# Interface mutations in a minibinder against a bacterial anti-sigma factor antagonist

The target is a bacterial anti-sigma factor antagonist: MEATYKINKNELTIKFIGQITGTEGAHFTEECEKILGLHYSKIFLDMSYVPSMNSSAIGDLIRLHKSLISEQRSLVISGIHENLNQAFFSIHLDKILNIHKLA

The starting minibinder is: SNPLVKKFEEVFSKIFNEVKKEAEEKGLSKEEIRKVMKKKAEKAAKEHPELSESFKMLGGAQFDVLMYILN

Modelled complex:
């Protein structure tokens, strides 16, 4: 799993590429901690090229969202792979996270 | 959408609502909620063998979603 960072003023966009399963889960945990520590007010995650996540990584994402809200910061999933979106929908994660779909 | 994804969402939604209602009515602790949800998920996986992989893959995430909503 690769992560690419783009900064625009108080906005941070991270593009993830590859599945987040097995050993990649530890890498994703580290990325979530880094994002929280960088103190940008708006966080955009582009997950268009992430076909799957394990339950531990999904838990990390939920905790990141909660931590950002507690600091009056925001998390937006600016793009999402269709397979990942189906998994998020099936467990009601779409009701918690702000997920943008392209028209 | 995928019929298995829709079926899993329906089964999970029922479990979710039952556990949420019980937790609110009885003031269940976090650990009690985990045990109740695990038991219901195991029963549902037996009743719906075609969904057993979905329950296995998403099990921990289901609990995390519920705890977020209850807190």
């Amino acid at each position: 799993m690769e992560a690419t960072y783009k900064i625009n003023k108080n906005e941070l966009t991270i593009k993830f590429i590859g599945q987040i399963t097995g050993t990649e889960g530890a890498h994703f945990t580290e990325e979530c901690e880094k994002i929280l520590g960088l103190h940008y007010s708006k966080i955009f995650l582009d997950m268009s090229y992430v076909p799957s996540m394990n339950s531990s990584a999904i838990g990390d994402l939920i905790r990141l969202h909660k931590s950002l809200i507690s600091e009056q910061r925001s998390l937006v999933i600016s793009g999402i792979h269709e397979n990942l979106n189906q998994a998020f929908f099936s467990i009601h994660l779409d009701k918690i996270l702000n997920i943008h779909k392209l028209a | 959408s995928n019929p298995l994804v829709k079926k899993f969402e329906e089964v999970f939604s029922k479990i979710f609502n039952e556990v949420k209602k019980e937790a609110e009515e009885k003031g269940l602790s976090k650990e009690e909620i985990r045990k109740v949800m695990k038991k219901k998920a195991e029963k549902a996986a037996k009743e719906h063998p075609e969904l057993s992989e979905s329950f296995k893959m998403l099990g921990g995430a289901q609990f995390d979603v519920l705890m977020y909503i209850l807190n």

All structures here are modelled, so every effect on binding is a prediction rather than a measurement.

## Step 1: V to M at position 5, Q to G at 62, D to Y at 64

With these mutations present, the binder's predicted hold tightens greatly. Its M5 keeps valine's contact with target Q86 and also reaches A87. Y64 rests on target G59, which aspartate only grazed, while G62, like glutamine, hardly meets target I91. The binder's A61 backbone gains a hydrogen bond to target S55, and its V65 reaches target L93. No mutation can be credited alone, and all three pass into the new parent.

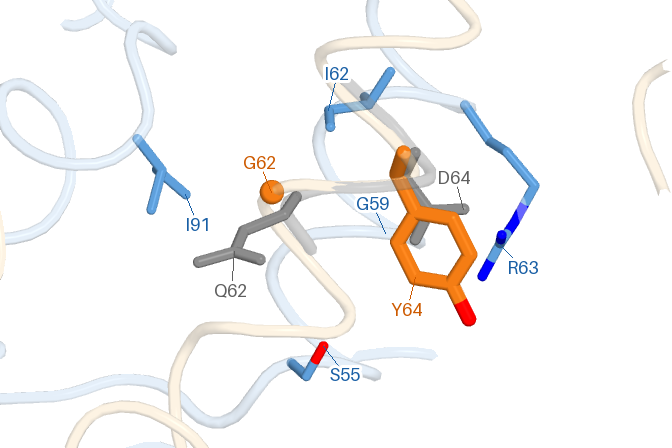
D to Y at 64 and Q to G at 62 (old side chains gray, new orange), with target S55, G59, I62, R63 and I91 (blue). The close-ups each come from a single predicted structure, whose polar contacts are dashed; the text goes by what most predictions agree on, which may be fewer bonds.

## Step 2: G to L at position 62

Assessed in the model, this variant falls far short of the parent and is dropped. The leucine finds no stable partner, and binder V65 loses target H92 and L93. The added bulk may shift how the third helix sits.

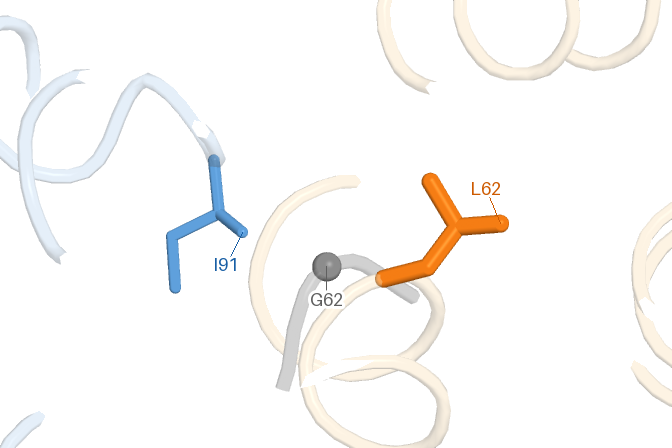
G to L at 62, with target I91.

## Step 3: F to R at position 8, G to L at 62

The predicted verdict on this pair is an improved binder, which becomes the parent. In the first helix, R8 meets target A87 as well as S90, the phenylalanine's partner, and L62 now lies against target I91. Only R8 separates this variant from step 2, so its flexible side chain appears to let the leucine settle.

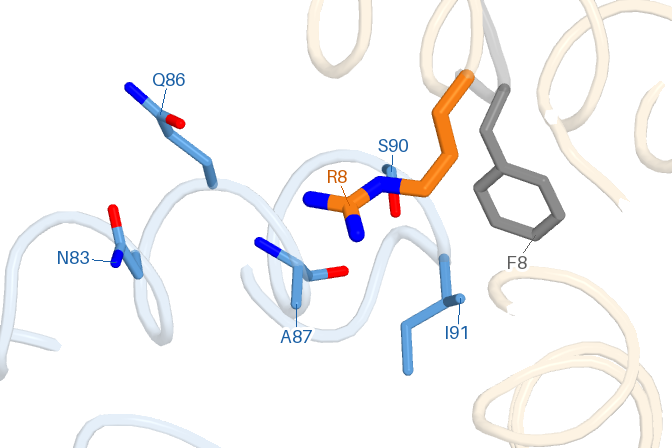
F to R at 8, with target N83, Q86, A87, S90 and I91.

## Step 4: M to Q at position 5, L to S at 58, G to Q at 60

Given these mutations, the hold is expected to loosen sharply, and the parent stays. Q5 gains a hydrogen bond to the backbone of target Q86. However, the small, polar S58 gives up leucine's packing against target A87, and Q60 loses glycine's backbone hydrogen bond to target S55. These losses plausibly outweigh the gain.

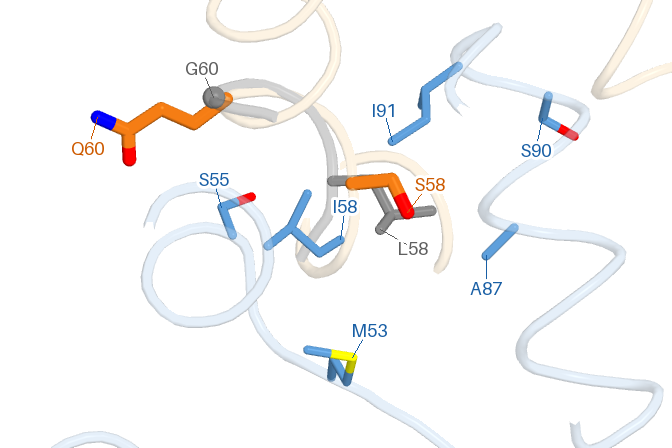
L to S at 58 and G to Q at 60, near target S55, A87 and I91.

## Step 5: L to D at position 58, I to R at 69

On computed assessment, the binder greatly underperforms the parent, with no reliable placement on the target. The parent keeps L58 against target A87 and I69 against target I96. Charged groups probably suit these nonpolar partners poorly.

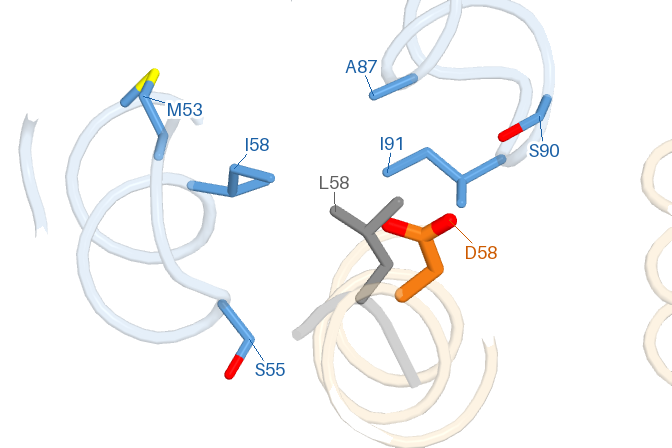
L to D at 58, near target M53, I58, A87 and I91.

## Step 6: I to Y at position 69

The modelled verdict is an impaired binder, so isoleucine is retained. Tyrosine still contacts target I96, but the binder's adjacent Y68 loses target I62, suggesting that the larger ring disturbs its neighbour.

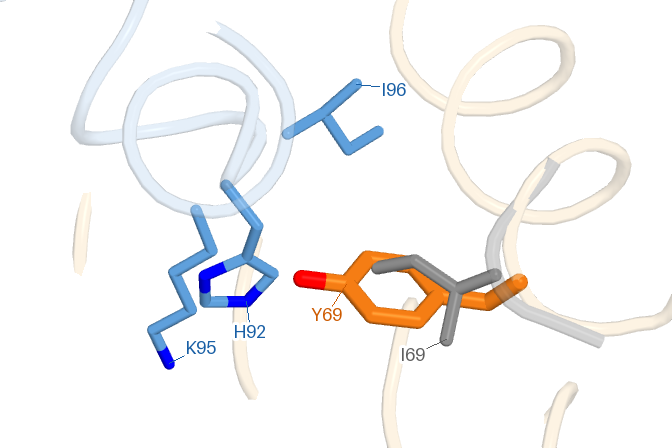
I to Y at 69, with target H92, K95 and I96.

## Step 7: E to V at position 9, F to I at 12

With both in place, the predicted grip weakens greatly, and neither is kept. Position 9 trades target F89 for S90, while I12 keeps target S90 but loses I91, perhaps lacking the ring's reach. Hydrogen bonds from binder S13 to target H92 and from the binder's M57 backbone to target S55 also disappear.

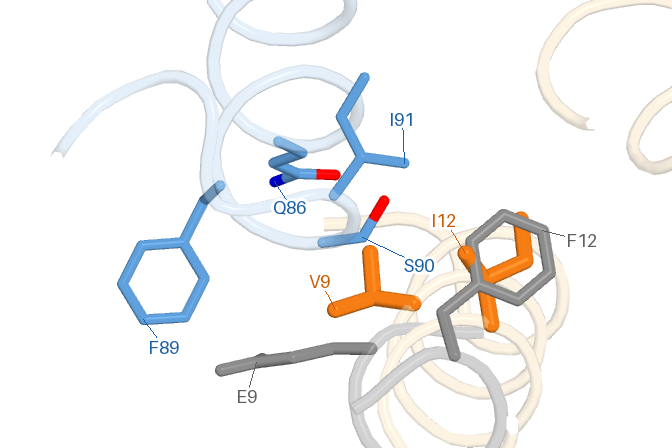
F to I at 12 and E to V at 9, with target Q86, F89, S90 and I91.

## Step 8: M to E at position 5, A to F at 61, L to A at 62

As modelled, this variant fares far worse than the parent and is discarded; its pose is uncertain. The parent's A61 fits against target S55 and I58, where phenylalanine may lack room. Shortening L62 probably sacrifices packing with target I91, whereas M5 has only a faint contact with target Q86 to lose.

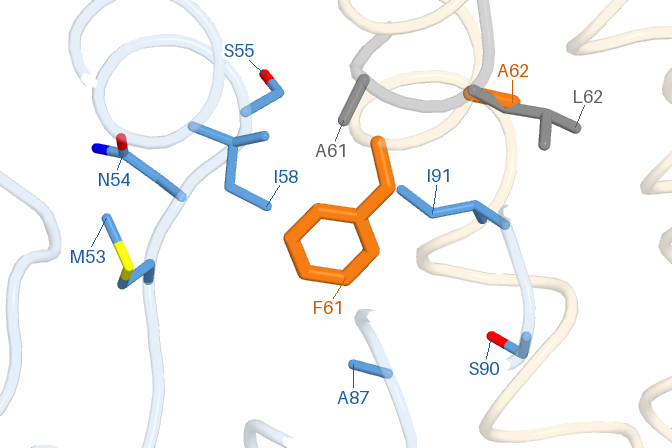
A to F at 61 and L to A at 62, near target S55, I58 and I91.

## Step 9: E to S at position 9, M to A at 57, Y to F at 68

The predicted verdict is a roughly equivalent binder, leaving the parent in place. F68 loses tyrosine's hydrogen bond to target H65 but still lies against target I62, H65, K66 and I96, so the ring seems to matter more than the hydroxyl. A57 gives up target T21 and N54 while retaining some backbone bonding to S55. Binder position 9 moves from target F89 to S90.

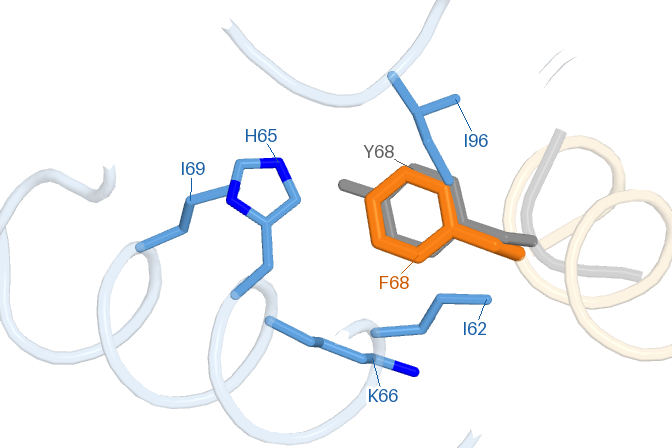
Y to F at 68, near target I62, H65, K66 and I96.

## Step 10: Y to L at position 64

Provided leucine is present, the hold is predicted to tighten, and this variant becomes the parent. Tyrosine lies against target S55 and G59, whereas leucine only brushes these and target I62. The contacts do not explain the gain, though they suggest that the ring's packing is dispensable.

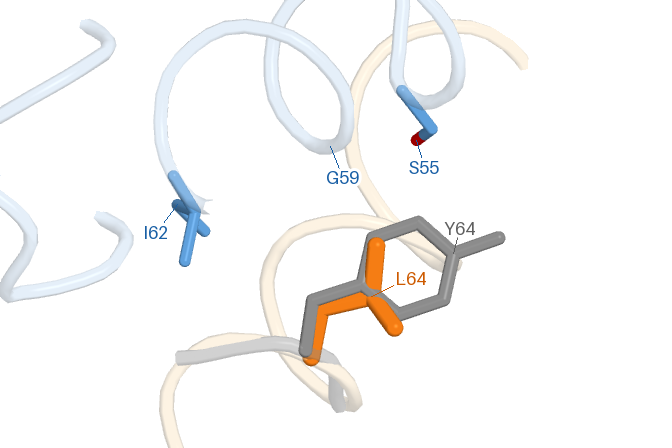
Y to L at 64, with target S55, G59 and I62.

## Step 11: R to K at position 8, F to I at 12, Y to I at 68

Assessed computationally, the binder trails the parent by a wide margin, lacks a dependable pose and is set aside. Lysine preserves the charge beside target A87 and S90. The isoleucines, however, replace rings covering target S90 and I91 (position 12) and I62, H65, K66 and I96 (position 68), surfaces they may be too short to span.

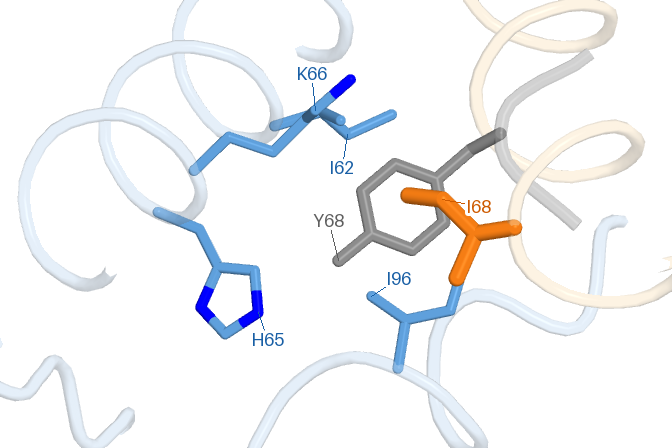
Y to I at 68, with target I62, H65, K66 and I96.

## Step 12: G to H at position 60, A to N at 61

The computed verdict is a severely impaired binder, and the parent stands. N61 keeps alanine's contact with target I58 and hydrogen-bonds to target S55 and G59. Yet H60 loses glycine's bond to S55, and binder M57 loses both target T21 and its backbone-to-backbone bond with S55. The new polar contacts apparently cannot replace a close backbone fit.

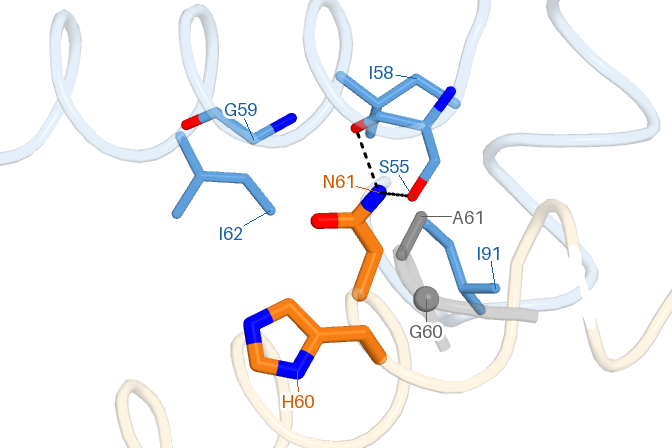
A to N at 61 and G to H at 60, near target S55, I58 and G59.

## Step 13: R to G at position 8, L to F at 58, V to L at 65

Once these mutations are made, the expected hold loosens drastically and no trustworthy pose emerges, so none is kept. Glycine removes the side chain that meets target A87 and S90 and may destabilize the helix. F58 could crowd target A87, and L65 may overfill valine's place among target I91, H92, L93 and I96.

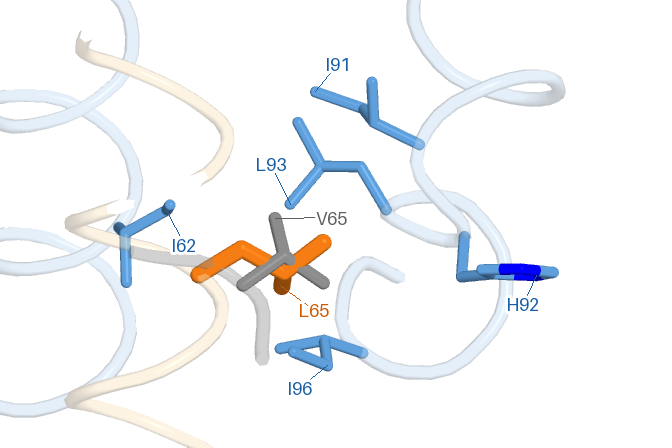
V to L at 65, with target I62, I91, H92, L93 and I96.

## Step 14: F to I at position 12, G to T at 60, L to M at 62

In the model, this binder performs far below the parent, which is retained. With its placement unresolved, the cause is uncertain. Both F12 and L62 normally cover target I91, and branched threonine may hinder the backbone's approach to target S55.

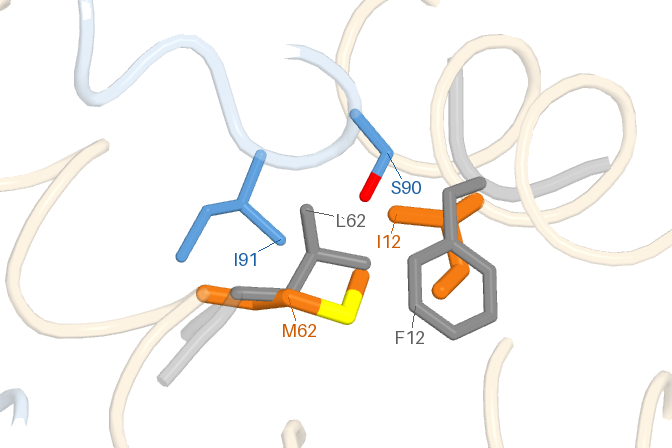
F to I at 12 and L to M at 62, with target S90 and I91.

## Step 15: L to A at position 58, L to F at 62, V to A at 65

The verdict is a much weaker predicted binder with no settled pose, and the parent is unchanged. The alanines probably leave gaps at target A87 and around target L93 and I96, which a larger residue beside target I91 does not appear to offset.

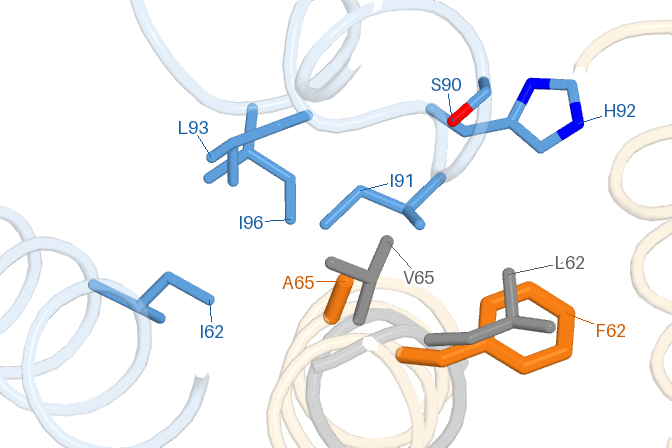
V to A at 65 and L to F at 62, near target I91, H92, L93 and I96.

## Step 16: L to Q at position 62, V to T at 65, Y to K at 68

With this set present, the predicted hold slackens greatly, the pose is unreliable and the mutations are dropped. The parent's three residues together cover target I62, I91, L93 and I96, where burying polar groups is likely costly. K68 may also be repelled by target K66.

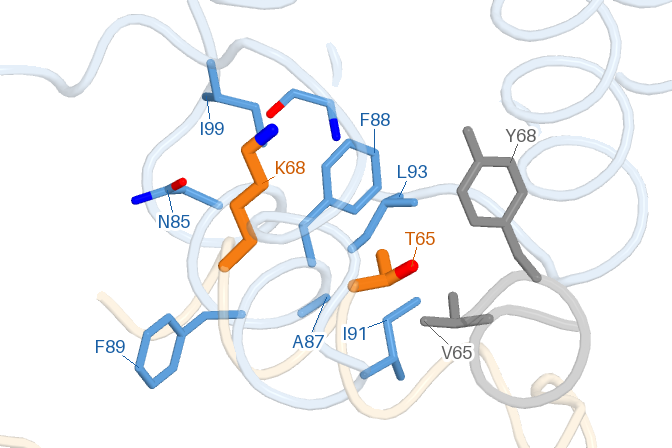
V to T at 65 and Y to K at 68, overlaid on the parent's pose, with target F88, F89, I91 and L93.

## What the target wants from a binder

The best design comes from step 10 and is predicted to bind far better than the start. It carries V to M at position 5, F to R at 8, Q to L at 62 and D to L at 64.

Its sequence is: SNPLMKKREEVFSKIFNEVKKEAEEKGLSKEEIRKVMKKKAEKAAKEHPELSESFKMLGGALFLVLMYILN

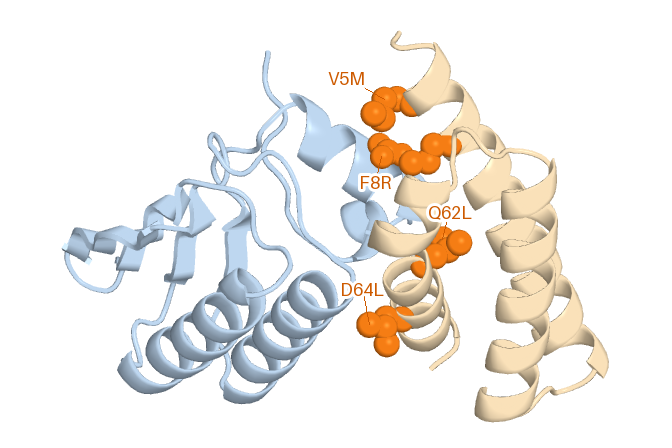
The final complex, with the target pale blue, the binder pale orange and side chains that differ from the start as orange spheres.

The predictions favor closely fitted hydrophobic side chains along the binder's third helix: L58 against target A87, L62 against I91, and V65 among I91, H92, L93 and I96. Position 68 appears to need an aromatic ring across target I62, H65, K66 and I96, with the hydroxyl optional. Small residues at 60 and 61 seem to let the backbone hydrogen-bond to target S55. Leucine is preferred to tyrosine at 64, as is isoleucine at 69.

On the first helix, the predictions favor F12 against target S90 and I91, and R8 against target A87 and S90, particularly as a companion to binder L62.

They disfavor polar or charged replacements in the hydrophobic face, added bulk at 60 and 61, resizing at 58 and 65, and losing the rings at 12 and 68. These cautions come from combined mutations, so each position's share remains an inference.